Q: The target is a BrnT family toxin from Pseudomonadota: MHTEYDTQKDAVNLQKHGVSLALAREIDWSAVLCHVDSRADYNEVREVGYTLIDRRLYSVVFVQRGETMRIISLRKANSREVKHYETAIQSQ

The starting binder is an antibody Fv: VH: QVQLVQSGAEVKKPGASVKVSCKASGYNIDFHSMNWVRQAPGQGLEWMGEIYFFFDATYYDEKFQGRVTMTRDTSISTAYMELSRLRSDDTAVYYCARRQGFALGGMDYWGQGTTVTVSS VL: DIQMTQSPSFLSASVGDRVTITCRASQSINYYLAWYQQKPEKAPKRLIYKASTLDSGVPSRFSGSGSGTEFTLTISSLQPEDFATYYCQQNSHGLSTFGQGTKLEIK

The predicted pose of the binder on its target:
Amino acid sequence: MHTEYDTQKDAVNLQKHGVSLALAREIDWSAVLCHVDSRADYNEVREVGYTLIDRRLYSVVFVQRGETMRIISLRKANSREVKHYETAIQSQ
Amino acid sequence: QVQLVQSGAEVKKPGASVKVSCKASGYNIDFHSMNWVRQAPGQGLEWMGEIYFFFDATYYDEKFQGRVTMTRDTSISTAYMELSRLRSDDTAVYYCARRQGFALGGMDYWGQGTTVTVSS
Amino acid sequence: DIQMTQSPSFLSASVGDRVTITCRASQSINYYLAWYQQKPEKAPKRLIYKASTLDSGVPSRFSGSGSGTEFTLTISSLQPEDFATYYCQQNSHGLSTFGQGTKLEIK
Repeated sequence: MHTEYDTQKDAVNLQKHGVSLALAREIDWSAVLCHVDSRADYNEVREVGYTLIDRRLYSVVFVQRGETMRIISLRKANSREVKHYETAIQSQ
Repeated sequence: QVQLVQSGAEVKKPGASVKVSCKASGYNIDFHSMNWVRQAPGQGLEWMGEIYFFFDATYYDEKFQGRVTMTRDTSISTAYMELSRLRSDDTAVYYCARRQGFALGGMDYWGQGTTVTVSS
Repeated sequence: DIQMTQSPSFLSASVGDRVTITCRASQSINYYLAWYQQKPEKAPKRLIYKASTLDSGVPSRFSGSGSGTEFTLTISSLQPEDFATYYCQQNSHGLSTFGQGTKLEIK
């Protein structure tokens, strides 16, 4: 389980969202809630998901390449997303 | 244990619609997608599409675009597949199947199948 | 649209034989391919995913190989319970496609 990212995309992500893509090293990939990104312009299948990092919910966009996860973007989830996620966990 | 239990067999006339249910148990359905696959008598498996429960996001094979609607009811852990404007060549066994983990995984658990017969 | 072609469509073999089934993709699917076994009147059962990873509880006589456009399923020593139809499935590119199936009959 390895993560990788483009350094230019990291700089953009940090500027736009206040989060470095390096934080993705902390993702527990066994606990990621995700689905296929339906945007048709990508050469690879992107997945969009939610994951907890240090008890805070993040939204992550990634591509799976074997045992390597390529991180495209990472941002803190907004309050609506947090509530929806908490409801899904509790409805278990 | 993970179980997918489907609704019973259906007999329909051409032009009608059918709605098959798939009740999931033994796991948190919000963390997986549900796929629908059909099999005509003596034929192979044909993927129809999938729905992600948490995201309420659907993806359909182009062959079924405009005739299929996949929905879910998370309160009862149930997925639905509705196929409209039925034709005789829609006669098949319809399966629901859970996708393992990420979108690039295979279908690790399958329902028992629902036979839909379309005849005049 | 990715097409999956299996060969052969039909195969007859004896208990103990080594059996190979081939699946070909119309364009590269990397290693995102699964193999399924379906017995009469039963739902399919996954055998292999990611081209070569054996599912839990699947006998070691089953193996998968390949990447890109060409994939094989091998049964090293055929057993009576292996009489079934086998399907490959691509799950690359966010949509799924099945091969047409290989019916395996045991003499």

Where do they meet?

A: The site spans target strands bearing Leu33 through Val36, Tyr50, Phe62 and Gln64, a helix around Ala88, and loops around Val45 and Gly66. Numbering is sequential along each chain, not by an antibody scheme. The structures, and every verdict on whether binding rises, falls or holds, are computed rather than measured.

Q: Heavy Tyr52 rests against target His35. Is heavy Tyr52 to Thr expected to enhance or reduce affinity?

A: It is expected to reduce it sharply. No reliable bound arrangement emerges, perhaps because threonine is too short to replace the ring against His35.

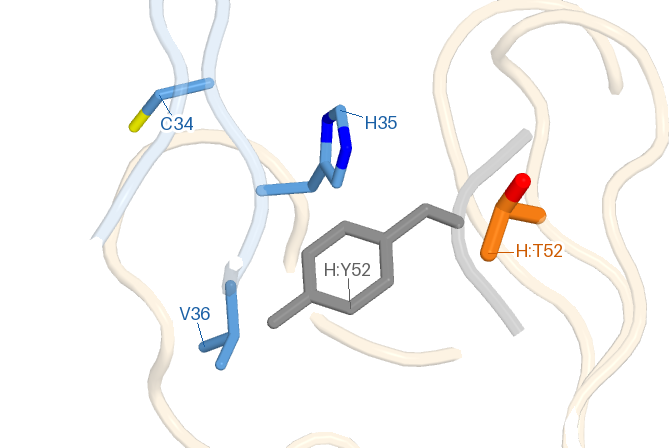
Heavy Tyr52 to Thr near target Cys34, His35 and Val36, with the old side chain gray, the new orange and the target's residues blue. Here and below, any dashes link polar atoms that lie close in one sampled model; the text goes by what most predictions agree on, which may be fewer bonds.

Q: Heavy Phe55 contacts target Leu33, Cys34, His35 and Tyr50, while light Gly94 grazes target Val36 and Val45. Does heavy Phe55 to Ser with light Gly94 to Leu retain, exceed or fall short of the starting binding?

A: It is predicted to fall far short, with no dependable placement. Serine may leave a largely hydrophobic patch uncovered, or leucine may crowd the interface; this mutant cannot separate the two.

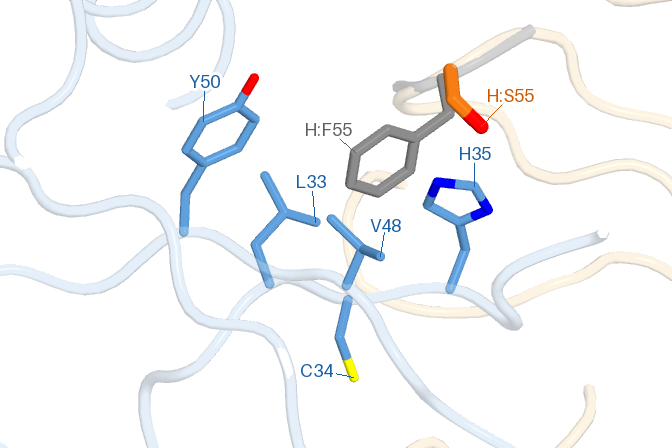
Heavy Phe55 to Ser, overlaid on the earlier pose, near target Leu33, His35 and Tyr50.

Q: I need a binder at least as good as the running best. Does combining heavy Asn28 to Tyr, Phe54 to Trp and Phe55 to Thr clear that bar?

A: Heavy Asn28 hydrogen-bonds to the target's Ala88 backbone and touches its Gln92. Heavy Phe54 meets target Leu33, Tyr50, His84, Tyr85 and Ala88, beside the patch under heavy Phe55. The mutant is predicted to miss the bar widely, and its position is uncertain. Disturbing both rings may spoil the fit, though no single change can be blamed.

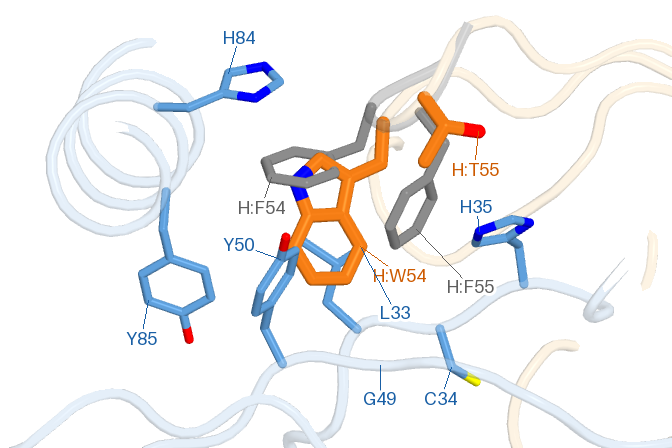
Heavy Phe54 to Trp and Phe55 to Thr, overlaid on the earlier pose, near target Leu33, Tyr50 and Tyr85.

Q: Does heavy Phe55 to His alone, swapping the ring over target Leu33 and Tyr50, do anything to binding?

A: Yes, it greatly weakens predicted binding, leaving no convincing complex. Histidine is aromatic but smaller and more polar, which suggests this patch needs hydrophobic bulk.

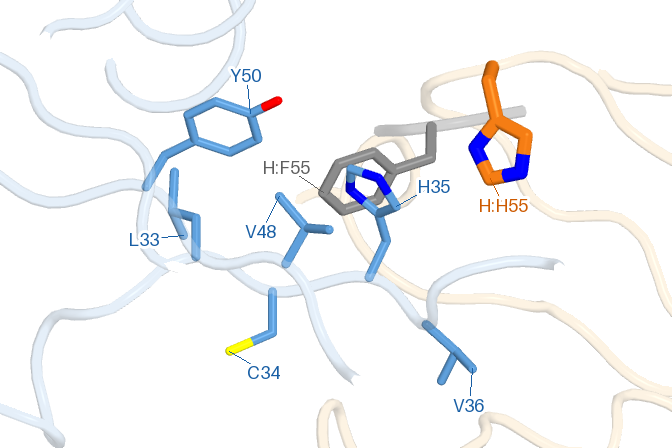
Heavy Phe55 to His near target Leu33, Cys34, His35 and Tyr50.

Q: Heavy Phe102 sits among target Trp29, Cys34, Glu47, Phe62 and Met69. Which direction does binding move with heavy Phe102 to Leu?

A: Upward, by prediction, making this the running best. Leucine lies against target Phe62 and Gln64. The contacts alone don't explain the gain, but a smaller hydrophobic side chain may settle in more easily.

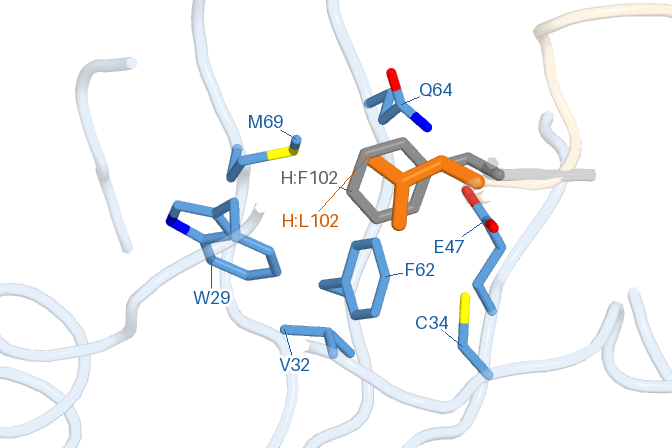
Heavy Phe102 to Leu near target Trp29, Phe62, Gln64 and Met69.

Q: Heavy Gly101 just brushes target Cys34. Is heavy Gly101 to Asp expected to enhance or reduce affinity?

A: It is expected to do neither, so the change is dropped. Aspartate skims target Ser30, Val32 and Cys34, while heavy Ala103 loses its packing against target Glu47. There seems to be room for the charge, but no useful partner.

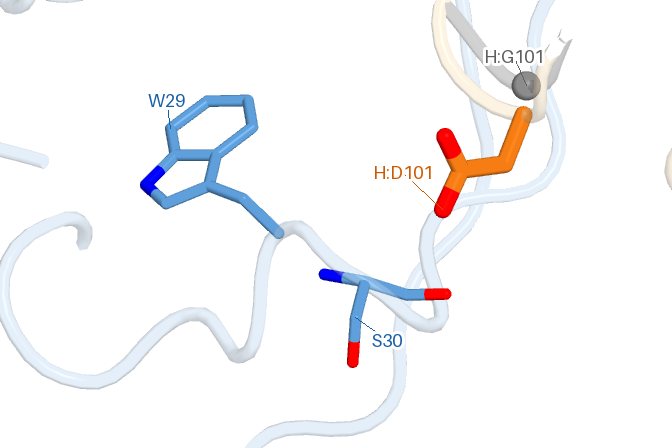
Heavy Gly101 to Asp near target Trp29 and Ser30.

Q: Light Ser92 grazes target Val45, and light His93 leans on target Tyr42 and hydrogen-bonds to its backbone. Does light Ser92 to Phe with His93 to Asn retain, exceed or fall short of the running best's binding?

A: It roughly retains the computed binding, and neither change is kept. Phenylalanine covers target Glu44 and Val45, but asparagine gives up Tyr42, and heavy Leu102 slips off target Gln64. Gains and losses may cancel.

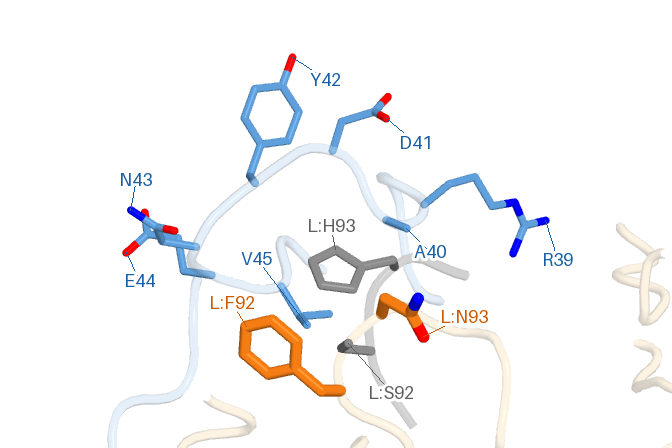
Light Ser92 to Phe and His93 to Asn near target Tyr42, Glu44 and Val45.

Q: Heavy Phe55 to Gly removes the side chain that meets target Leu33, Cys34, His35 and Tyr50. Is this mutant at least as good as the running best?

A: No, its predicted binding falls far short, without a well-defined complex. Glycine offers no side chain to cover the patch and may also loosen the loop.

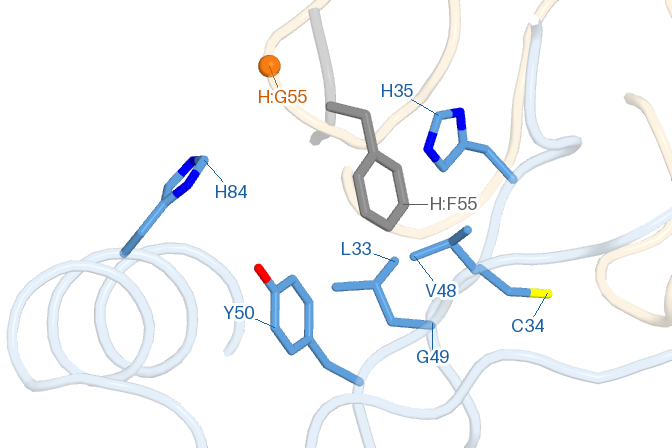
Heavy Phe55 to Gly, overlaid on the earlier pose, near target Leu33, His35 and Tyr50.

Q: Heavy Asp30 touches Ala88 on the target's helix. Does heavy Asp30 to Leu affect binding at all?

A: Yes, it strengthens modelled binding and joins the running best. Leucine reaches target Ala88, Ile89 and Gln92, and heavy Ile29 now meets that glutamine too. The nonpolar helix face probably suits leucine better than a carboxylate, which is costly to take out of water.

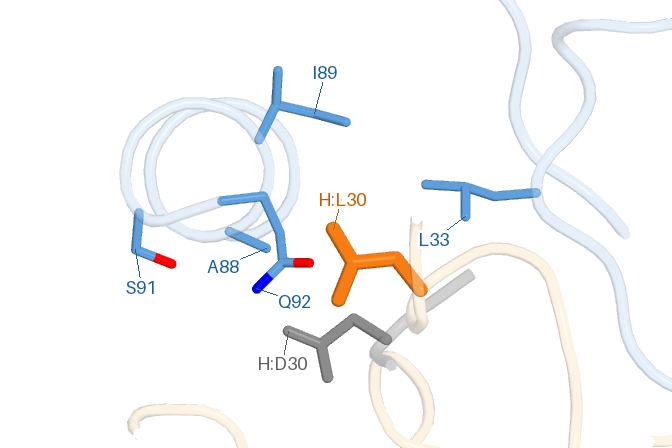
Heavy Asp30 to Leu near target Ala88, Ile89 and Gln92.

Q: In the running best, heavy Leu104, light Tyr31 and light Ser92 only skim target Gln64, Gly66 and Val45, respectively. Which way does binding move with heavy Leu104 to Met, light Tyr31 to Gln and light Ser92 to Phe?

A: Upward in the prediction, and all three are carried forward. Methionine rests on target Gln64, glutamine hydrogen-bonds to the target's Gly66 backbone, and phenylalanine lies along target Asn43, Glu44 and Val45. Firming up marginal contacts likely helps, though the credit belongs to the set.

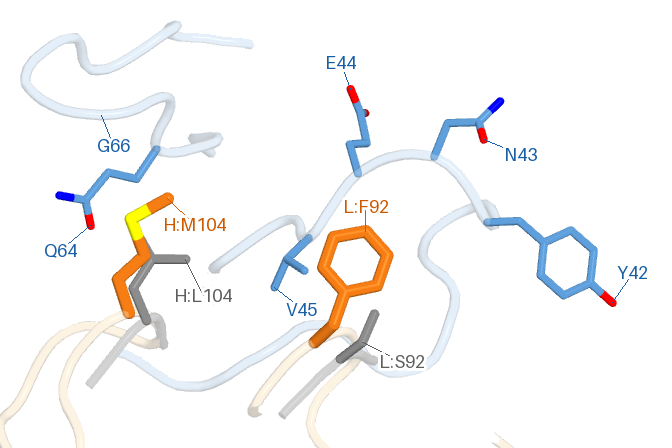
Heavy Leu104 to Met and light Ser92 to Phe near target Asn43, Glu44, Val45 and Gln64.

Q: Are heavy Phe31 to His, heavy Tyr59 to Gly and light Gly94 to Glu together expected to enhance or reduce affinity?

A: Heavy Phe31 covers target Ala31, Val32, Leu33 and Ile89. Heavy Tyr59 touches target Ser38 and hydrogen-bonds to the backbone of target Val36, a residue light Gly94 grazes. The changes are expected to reduce affinity greatly. Histidine keeps only target Ala31 and Leu33, glycine makes no lasting contact, and glutamate meets Ser38. Lost hydrophobic cover and the missing hydrogen bond are plausible causes, neither of them isolated.

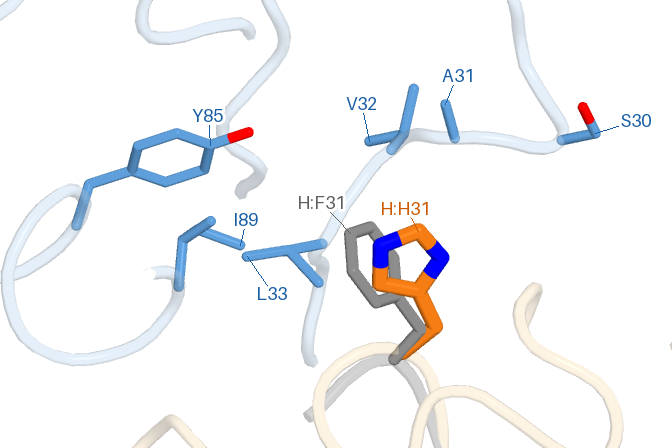
Heavy Phe31 to His near target Ala31, Val32, Leu33 and Ile89.

Q: Light Tyr32 touches target Val45 and hydrogen-bonds to the target's Gln64 backbone. Does light Tyr32 to Gly retain, exceed or fall short of the running best's binding?

A: It is predicted to retain it, and the running best keeps its tyrosine. Glycine has no stable contact, and light His93 loses its hydrogen bond to target Tyr42. The contacts don't explain why these losses cost so little.

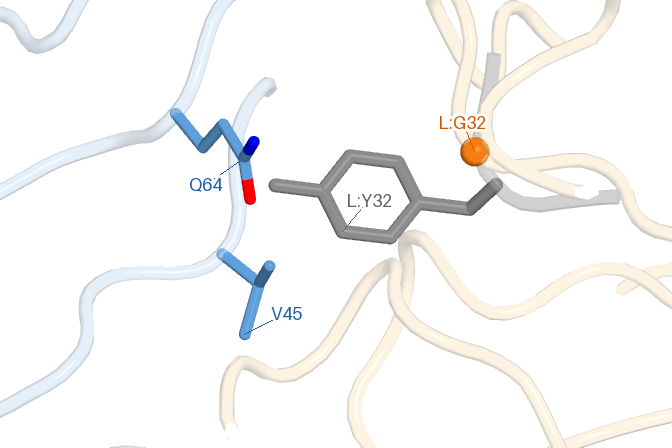
Light Tyr32 to Gly near target Val45 and Gln64.

Q: Heavy Phe54 and Phe55 share target Leu33 and Tyr50, while light Asn30 brushes target Asn43 and Arg65. With the running best as the bar, do heavy Phe54 to Tyr, heavy Phe55 to His and light Asn30 to Phe together clear it?

A: No, computed binding falls far below it, and the antibody cannot be placed reliably. Histidine at heavy 55 is damaging alone and may account for this, so the other changes cannot be judged.

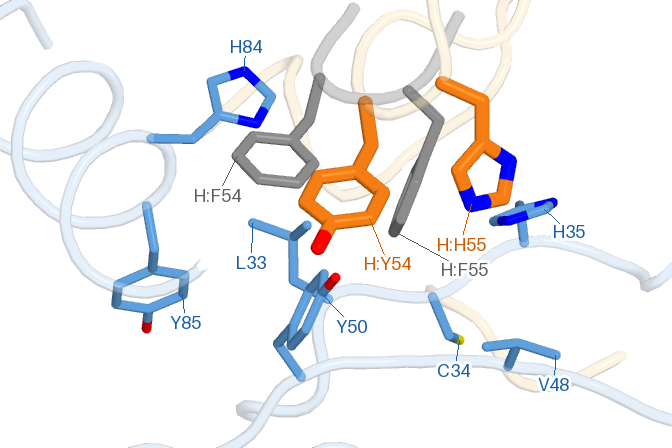
Heavy Phe54 to Tyr and Phe55 to His, overlaid on the earlier pose, near target Leu33, Tyr50 and His84.

Q: Do heavy Leu30 to Asn, heavy Tyr52 to Trp and light His93 to Val together do anything to binding?

A: The old residues contact, respectively, the target's Ala88, Ile89 and Gln92, its His35, and its Tyr42. Replacing them weakens predicted binding severely. Asparagine keeps Ala88 and hydrogen-bonds to target Ser91, tryptophan meets target Cys34 and His35, and valine merely grazes target Val45. Heavy Asn28 gains a hydrogen bond to the Ala88 backbone, while heavy Ile29 leaves Gln92. The new polar contacts apparently cannot repay the lost packing, though tryptophan's bulk could also contribute.

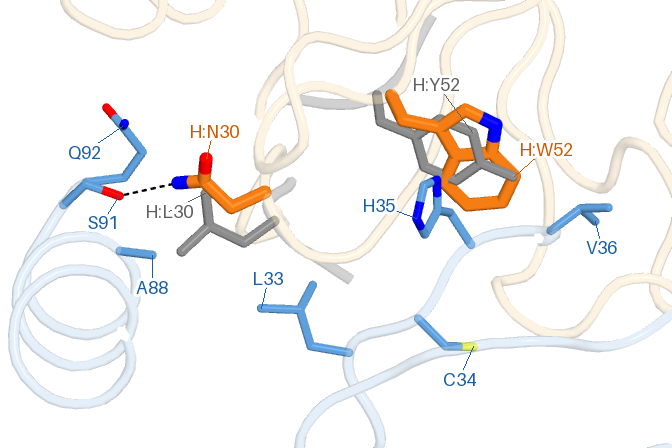
Heavy Leu30 to Asn and Tyr52 to Trp near target Cys34, His35, Ala88 and Ser91.

Q: Light Asn91 has no persistent target contact, and light His93 holds target Tyr42. Which direction does binding move with light Asn91 to Lys and His93 to Gly?

A: Upward, as modelled, so both are kept. Each new residue only brushes target Val36 and Val45, so direct contacts don't explain the gain. Glycine might let the loop settle differently, but its effect cannot be separated from lysine's.

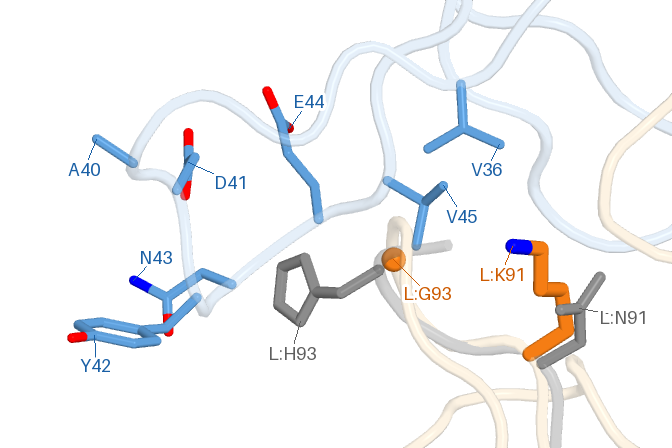
Light Asn91 to Lys and His93 to Gly near target Val36, Tyr42 and Val45.

Q: Which design is best overall?

A: The one carrying heavy Asp30 to Leu, Phe102 to Leu and Leu104 to Met, with light Tyr31 to Gln, Asn91 to Lys, Ser92 to Phe and His93 to Gly. It is predicted to bind far better than the start, with a confidently modelled interface: VH: QVQLVQSGAEVKKPGASVKVSCKASGYNILFHSMNWVRQAPGQGLEWMGEIYFFFDATYYDEKFQGRVTMTRDTSISTAYMELSRLRSDDTAVYYCARRQGLAMGGMDYWGQGTTVTVSS VL: DIQMTQSPSFLSASVGDRVTITCRASQSINQYLAWYQQKPEKAPKRLIYKASTLDSGVPSRFSGSGSGTEFTLTISSLQPEDFATYYCQQKFGGLSTFGQGTKLEIK

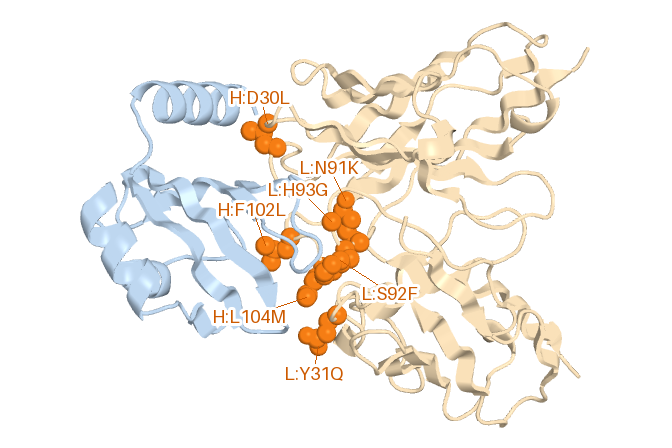
The final complex, with the target pale blue, the binder pale orange and side chains that differ from the start as orange spheres.

Q: What does this target want from a binder?

A: The predictions favor an aromatic core of heavy Phe31, Tyr52, Phe54 and Phe55 over target Leu33, His35, Tyr50 and the adjoining helix, with heavy Tyr59 hydrogen-bonding to the target's Val36 backbone. Single changes support heavy Tyr52 and Phe55; evidence for the others comes from combinations. Leucine is favored at heavy 30, against the helix, and at heavy 102, against target Phe62 and Met69.

Around that core, the predictions favor two sets: flexible heavy Met104, hydrogen-bonding light Gln31 and aromatic light Phe92 together, and light Lys91 paired with Gly93. Light Tyr32 appears dispensable despite its contacts. They argue most clearly against shrinking heavy Tyr52 or putting a small or polar residue at heavy 55.